Q: The target is a C-type cytochrome from Pseudomonadota: MTRQWWRLAGVVGLAAMAALLAGCDGGSGRPDPQALMEGEAIYKAECASCHGARGEGQADWRIRRPDGRLPAPPHDASGHTWHHPMAQLAAIVKFGMVPPHAPQGYASDMPAYGAKLSDRQIERVLAYIESRWPAEIHAQRAERLQKK

The starting design is a 75-residue minibinder: MPENIDKLMKEILKDEELLEQFEKVLAEDDYDKFKEWMKKQLEKRGLEVDDKTLEQNGYMYYDMYLDEVIRKKKR

Folding the sequences together gives this model.
């Protein structure tokens, strides 16, 4: 009687442990796929016309136009969006190019989205933008933000 | 006053020797050195800029150009 219990207990224990391990990886630290899909939809609707469908920005984005405004910068690896902490990026999207993230009276075509997008929606479009960066950029960003 | 910084940037981008100096100072990845270099270039040309305008707009150009210089080559 006791030997049967050990064989059955051992098999059940192994299966239960395997099932628990198999069910535990819910992608901890991975973005929610629905959040990324919502972020992409917001990006296409609100951002892509100026920042490009692939985040490539506008031509000569480092050079002021004749009206004194800068073209929309890239959001991909070639730009400088990844230089900044998410809190700063969220503030720029919500409030526009205002102090302290831009000089007083700075002229910009970047709208303030706070009336159109909720804080959650802003986080989701930024998560989408971040999800497009290659691993090398994530590593460089971590190092740059640590120096600040 | 911000237009004086923009005028300097136009000169930098058109002058090969000045562009090389700009790229060298950016490659140091030291904002204080970059800001002092910009200040000297403005003074040399009689382009007046107050310290607050230089700080805000200087950092903006530093941030915009730093990676392009570093990606090209670390030399």
């Amino acid at each position: 009687m006791t030997r049967q219990w050990w064989r059955l207990a051992g098999v059940v224990g192994l299966a239960a442990m395997a099932a628990l391990l198999a069910g535990c990886d819910g992608g901890s630290g991975r973005p929610d796929p629905q959040a990324l899909m919502e972020g992409e939809a917001i990006y296409k609707a609100e951002c892509a016309s100026c920042h490009g469908a692939r985040g490539e920005g506008q031509a000569d984005w480092r050079i002021r136009r004749p009206d004194g405004r800068l073209p929309a910068p890239p959001h991909d690896a070639s730009g400088h969006t990844w230089h900044h902490p998410m809190a700063q990026l969220a503030a720029i999207v919500k409030f526009g190019m205002v102090p302290p993230h831009a000089p007083q009276g700075y002229a910009s075509d970047m709208p303030a989205y706070g009336a159109k997008l909720s804080d959650r929606q802003i986080e989701r479009v930024l998560a989408y933008i971040e999800s497009r960066w290659p691993a090398e950029i994530h590593a460089q960003r971590a190092e740059r933000l640590q120096k600040k | 006053m911000p237009e004086n910084i923009d005028k300097l940037m136009k000169e930098i981008l058109k002058d090969e020797e000045l562009l090389e100096q700009f790229e060298k100072v950016l490659a140091e990845d030291d904002y204080d050195k970059f800001k002092e270099w910009m200040k000297k270039q403005l003074e040399k040309r009689g382009l007046e800029v107050d310290d607050k305008t230089l700080e805000q707009n200087g950092y903006m150009y530093y941030d915009m150009y730093l990676d392009e210089v570093i990606r090209k080559k670390k030399r």

Where do they meet?

A: All structures and binding effects here are computed, not measured. The binder's fourth helix lies across three target patches: Trp61, Arg62, Arg64 and Leu70; His80, Trp82, His83 and His84, beside Arg144; and a loop bearing Pro103 and Tyr106.

Q: What happens to the binder with serine in place of Gly58, phenylalanine in place of Tyr59 and glutamine in place of Asp63?

A: That variant scores far below the start, with no reliable placement. Only Asp63 has steady contacts beforehand, hydrogen-bonding to target His80, His83 and His84, so its loss is the likeliest cause.

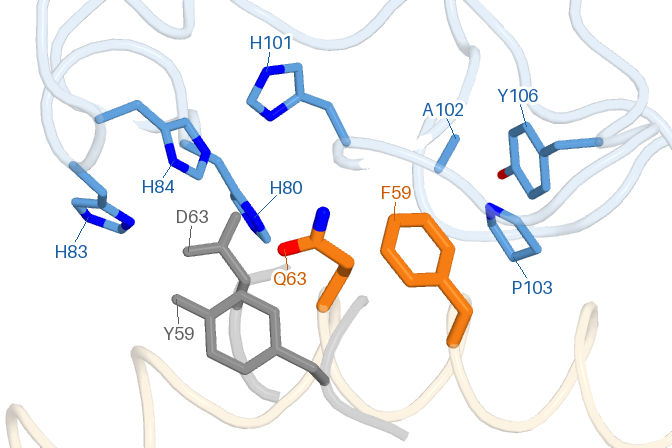
Glutamine in place of Asp63 and phenylalanine in place of Tyr59, old side chains gray and new orange, with target His80, His83 and His84 blue. Dashes in these pictures mark polar contacts in a single prediction; the text counts only contacts that most of the models share.

Q: Methionine in place of Gln56 and phenylalanine in place of Met60?

A: These are expected to hurt greatly. The originals rest against target Pro103 and Tyr106, respectively, and the variant's position is uncertain. A rigid ring may fit poorly where flexible methionine sits.

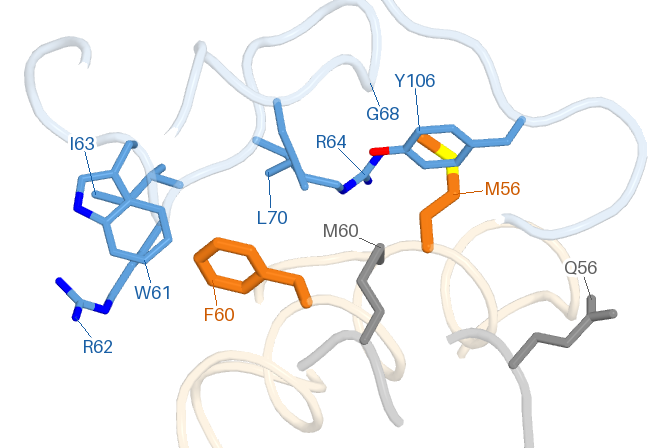
Substitutions at binder positions 56 and 60, with target Leu70 and Tyr106.

Q: Valine in place of Ile5 and methionine in place of Asn57?

A: This scores far above the start and becomes the running best. Asn57 meets target Pro103, while Met57 also reaches target Tyr106, plausibly because a longer, nonpolar chain suits both rings. Position 5 has no steady contact, though its effect isn't separated. Binder Pro2 also gains target Pro103, and binder Gln56 and Met60 gain target Ala102.

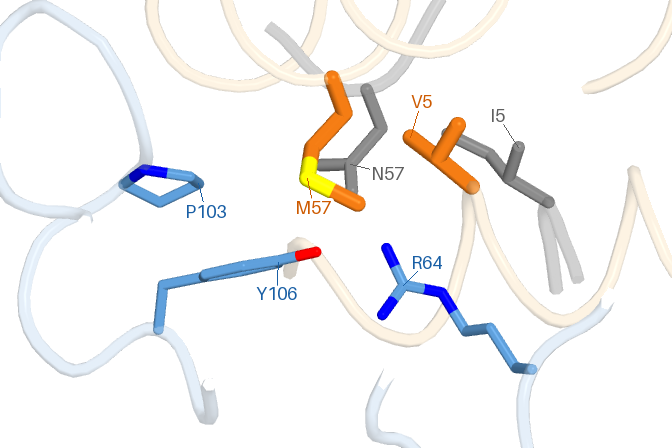
Substitutions at binder positions 5 and 57, with target Pro103 and Tyr106.

Q: Building on that, threonine in place of Tyr31, phenylalanine in place of Gln56 and serine in place of Leu66?

A: They are predicted to destabilize the complex greatly. Phe56 keeps target Ala102 and Pro103 and adds His101, but binder Met60 loses target Ala102. Positions 31 and 66 hardly engage the target, so shrinking them may instead weaken the binder's fold.

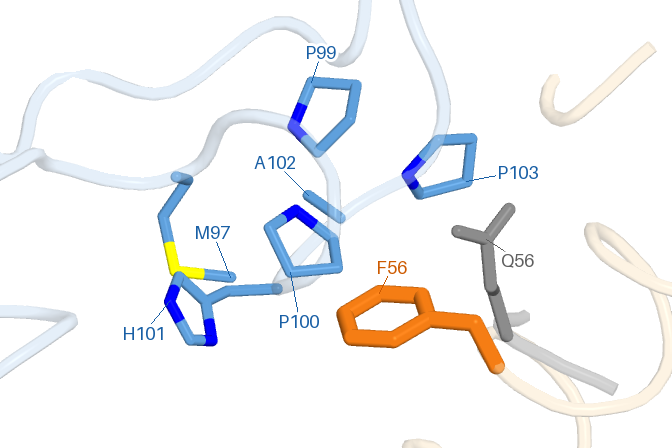
Phenylalanine in place of Gln56, with target His101, Ala102 and Pro103.

Q: Asparagine back in place of Met57, with phenylalanine in place of Tyr59?

A: The pair scores far below the running best, with no dependable docking. Losing methionine's contact with target Pro103 and Tyr106 may matter, but so may altering Tyr59, which lies against target His84.

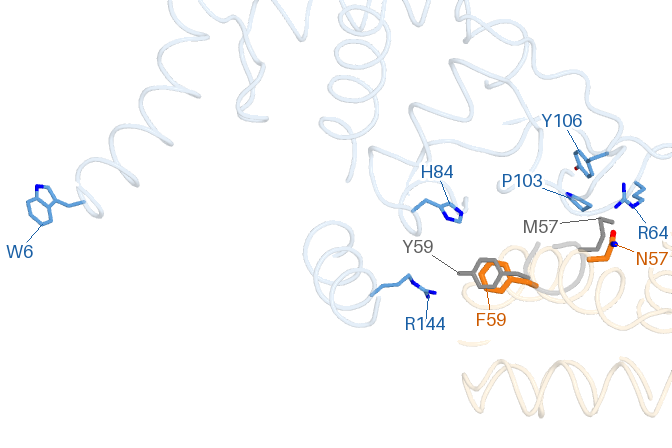
Substitutions at binder positions 57 and 59, with target His84, Pro103 and Tyr106.

Q: Leucine in place of Tyr31 and arginine in place of Met64?

A: Expect these to hurt badly. Met64 nestles against target Trp61, Arg62 and Leu70. Arginine adds hydrogen bonds to the backbone of target Trp61 and Pro71, but its charge may suit this partly greasy, already positive patch poorly. Leu31, away from the interface, could also contribute.

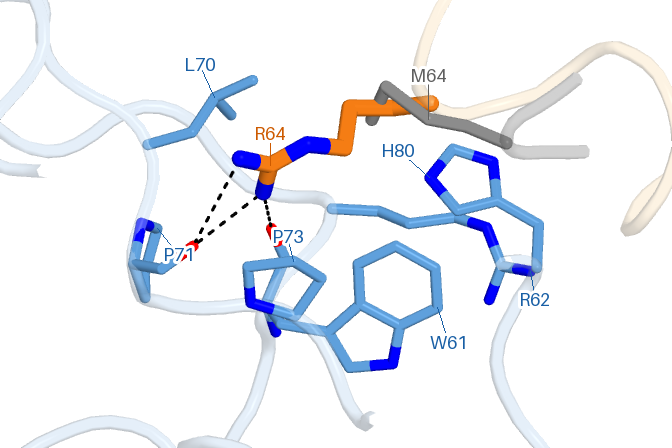
Arginine in place of Met64, with target Trp61, Leu70 and Pro71.

Q: Leucine in place of Tyr31 and phenylalanine in place of Tyr59?

A: This variant scores far below the running best. Phe59 retains target His84, while binder Met57 loses target Tyr106 and binder Thr53 gains target Pro103. The substituted residues' own contacts don't explain the drop.

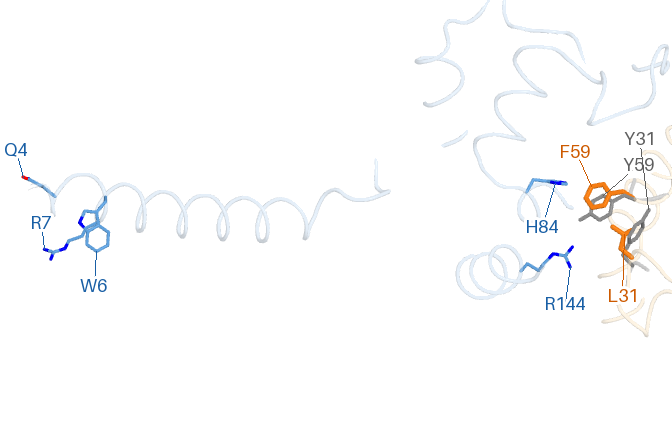
Substitutions at binder positions 31 and 59, with target His84 and Arg144.

Q: Threonine in place of Asp32, tyrosine in place of Glu55 and tryptophan in place of Glu68?

A: Strong destabilization is predicted, leaving the arrangement unresolved. Of the originals, only Glu68 steadily engages the target, through a salt bridge to its Arg62 that tryptophan cannot make.

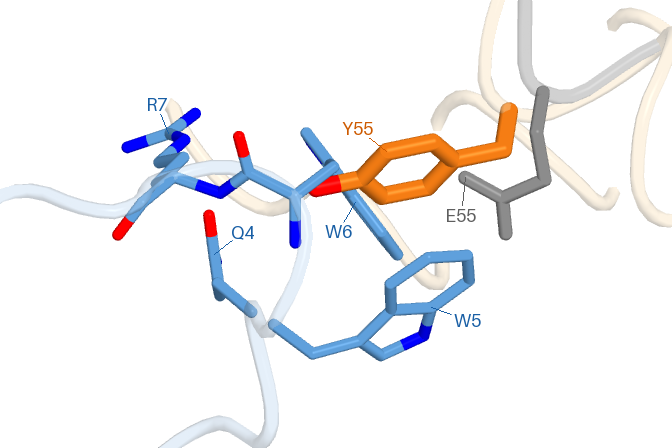
Tyrosine in place of Glu55, overlaid on the earlier design's pose, with target Trp5 and Trp6.

Q: Glutamate in place of Tyr31 and proline in place of Leu66?

A: Together they are expected to hurt severely, and no trustworthy complex emerges. Tyr31 lacks steady contact and Leu66 only grazes target Arg144, but proline may break the main binding helix.

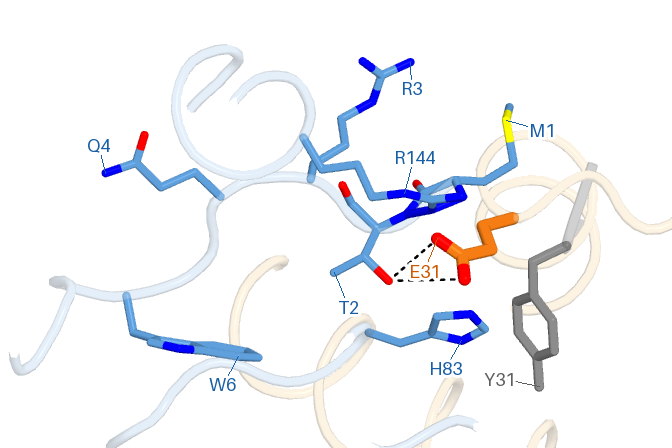
Glutamate in place of Tyr31, with target His83 and Arg144.

Q: Tyrosine in place of Pro2, glutamate in place of Lys24 and isoleucine in place of Leu66?

A: This set is expected to help, and all three carry forward. Tyr2 keeps proline's contact with target Pro103, adds target Tyr106 and hydrogen-bonds to the backbone of target Ala107. A ring with a polar tip plausibly suits this loop. Position 24 stays off the interface and Ile66 merely brushes target His83 and Arg144, though either could contribute.

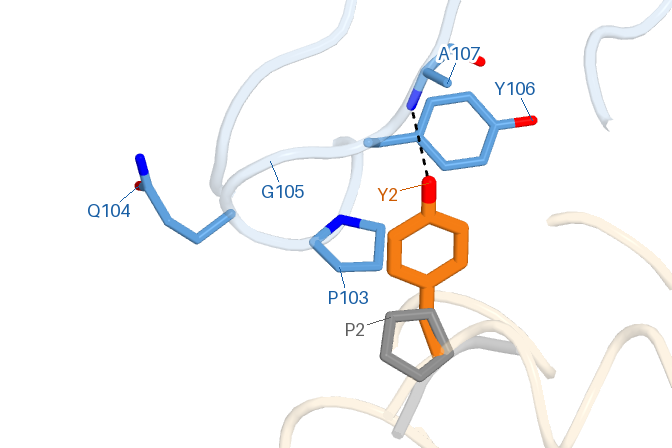
Tyrosine in place of Pro2, with target Pro103, Tyr106 and Ala107.

Q: Tryptophan in place of Ile66, valine in place of Asp67 and aspartate in place of Glu68?

A: That scores far below the new running best, and the binder shifts. Valine forfeits Asp67's hydrogen bond to target His83 and salt bridge to target Arg144. Trp66 meets target Trp82 and His83, and Asp68 pairs with target Arg62, apparently without compensating.

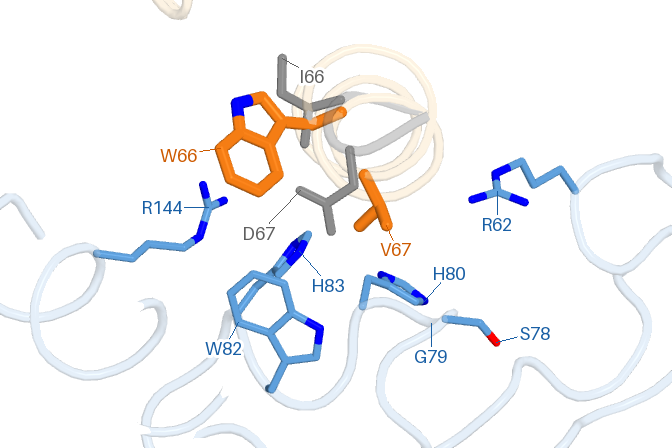
Substitutions at binder positions 66 and 67, with target Trp82, His83 and Arg144.

Q: Histidine in place of Asp29 and phenylalanine in place of Tyr61?

A: These are predicted to destabilize the complex. Asp29's salt bridge to target Lys147 disappears, as does Tyr61's hydrogen bond to target Arg64, and either could matter. Binder Gln56 also loses its bond to the backbone of target Pro100.

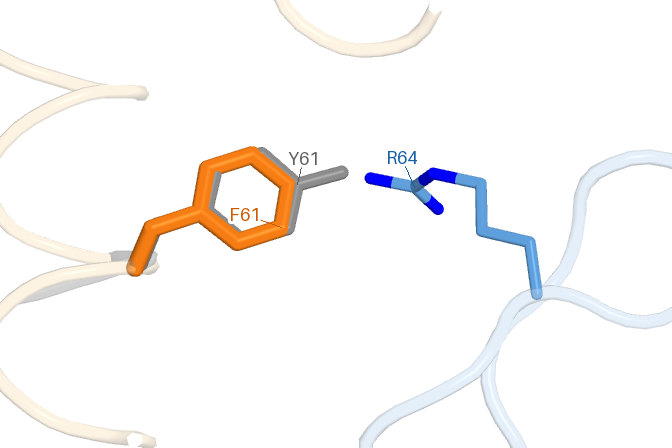
Phenylalanine in place of Tyr61, with target Arg64.

Q: Leucine in place of Tyr2 and glycine in place of Gln56?

A: The variant scores below the running best, probably from a looser hold on the loop. Leu2 keeps only target Pro103, and glycine gives up Gln56's hydrogen bonds to the backbone of target Pro100 and Ala102.

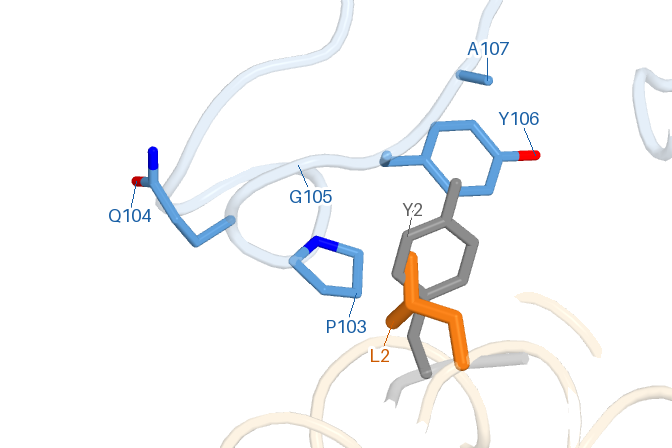
Leucine in place of Tyr2, with target Pro103, Tyr106 and Ala107.

Q: Asparagine in place of Gln56, glutamine in place of Met57 and proline in place of Tyr65?

A: They are expected to hurt greatly, with no convincing placement. Gln56 and Met57 hold the target's Pro103 loop, while Tyr65 lies along target Arg62 and bonds to its backbone. Proline cannot donate that bond and may kink the helix.

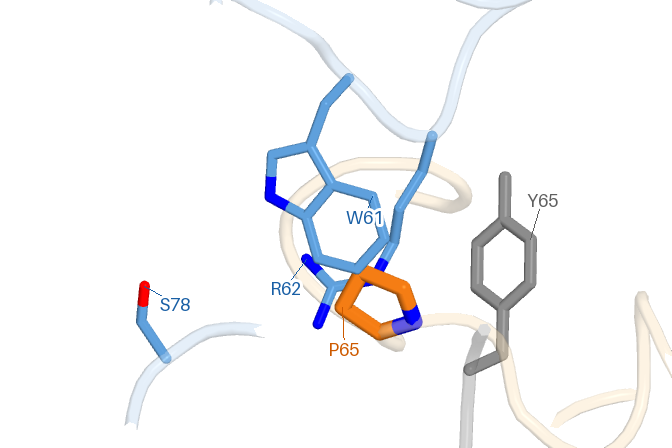
Proline in place of Tyr65, overlaid on the earlier design's pose, with target Arg62.

Q: Alanine in place of Tyr2, serine in place of Lys14 and asparagine in place of Asp63?

A: A large destabilization is predicted, and the binder moves. Asn63 hydrogen-bonds only to target His83, suggesting the histidines prefer a carboxylate. However, Ala2 also loses target Tyr106 and Ala107. Position 14 makes no lasting contact.

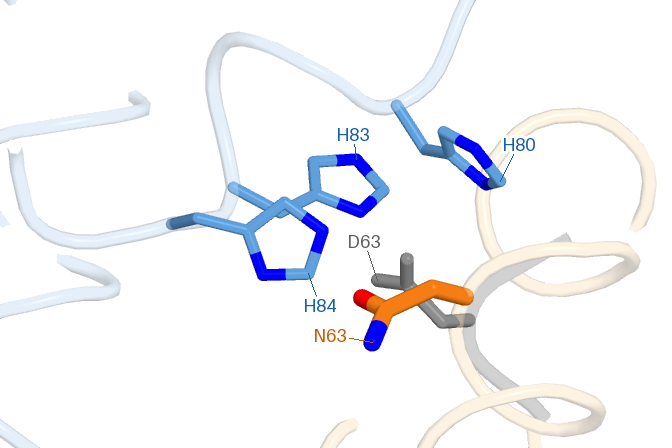
Asparagine in place of Asp63, with target His80, His83 and His84.

Q: Histidine in place of Gln56, glutamine in place of Met57 and proline in place of Tyr65?

A: This scores far below the running best, its docking uncertain. Histidine and asparagine at 56 give similar outcomes, so the shared substitutions, facing target Tyr106 and Arg62, may be responsible, though both variants also lack Gln56.

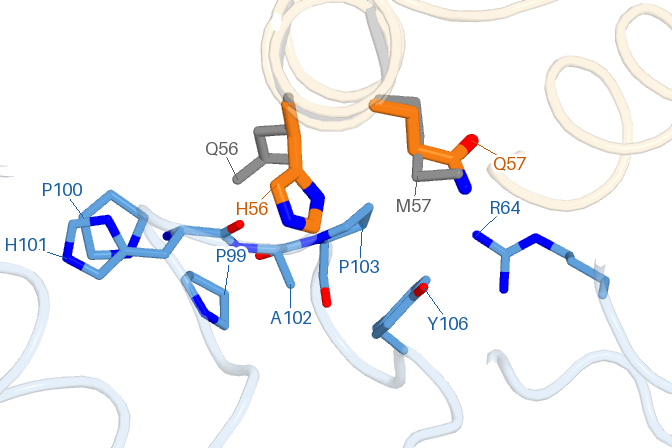
Substitutions at binder positions 56 and 57, overlaid on the earlier design's pose, with target Pro103 and Tyr106.

Q: Leucine in place of Gln56 and glycine in place of Tyr61?

A: The pair is expected to hurt badly, leaving no clear binding position. Neither can replace the side-chain hydrogen bonds to target Pro100, Ala102 and Arg64, and glycine may loosen the helix.

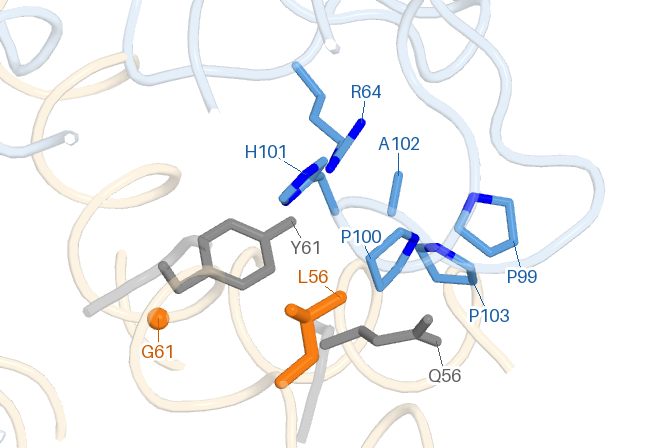
Substitutions at binder positions 56 and 61, overlaid on the earlier design's pose, with target Arg64, Pro100 and Ala102.

Q: Leucine in place of Tyr2, tyrosine in place of Met60 and methionine in place of Asp63?

A: These are predicted to destabilize the complex severely, and its geometry is doubtful. Tyr2 and Met60 both meet target Tyr106, and methionine cannot reproduce Asp63's bonds to the target histidines, so two patches may suffer together.

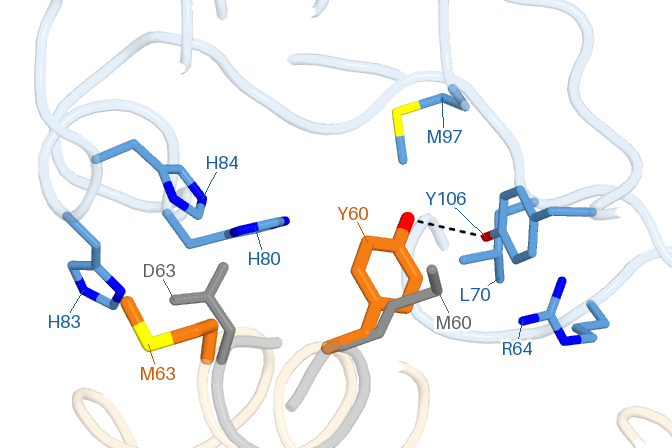
Substitutions at binder positions 60 and 63, with target His80, His83, His84 and Tyr106.

Q: Which design is best overall?

A: The one carrying Tyr2, Val5, Glu24, Met57 and Ile66, which scores far above the start and has a confidently predicted interface: MYENVDKLMKEILKDEELLEQFEEVLAEDDYDKFKEWMKKQLEKRGLEVDDKTLEQMGYMYYDMYIDEVIRKKKR

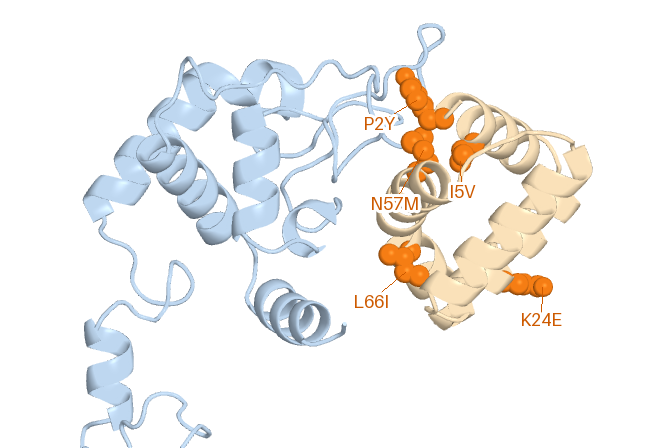
The final complex, target pale blue and binder pale orange, with substituted side chains as orange spheres.

Q: What does this target want from a binder?

A: Substitutions come in groups, so individual roles are inferred. The predictions favor Asp63 at the target histidines, and acids at 6, 29 and 67 facing target Arg64, Lys147 and Arg144, respectively. They favor nonpolar Met64 against target Trp61 and Leu70, with hydrogen-bonding tyrosines at 61 and 65. Around target Pro103 and Tyr106, they favor aromatic Tyr2, flexible methionines at 57 and 60, and Gln56 bonding to the loop's backbone.

They disfavor variants that neutralize Asp63 or Asp67, put a positive charge at 64, bring proline or glycine into the fourth helix, or replace Tyr31 despite its lack of steady target contact.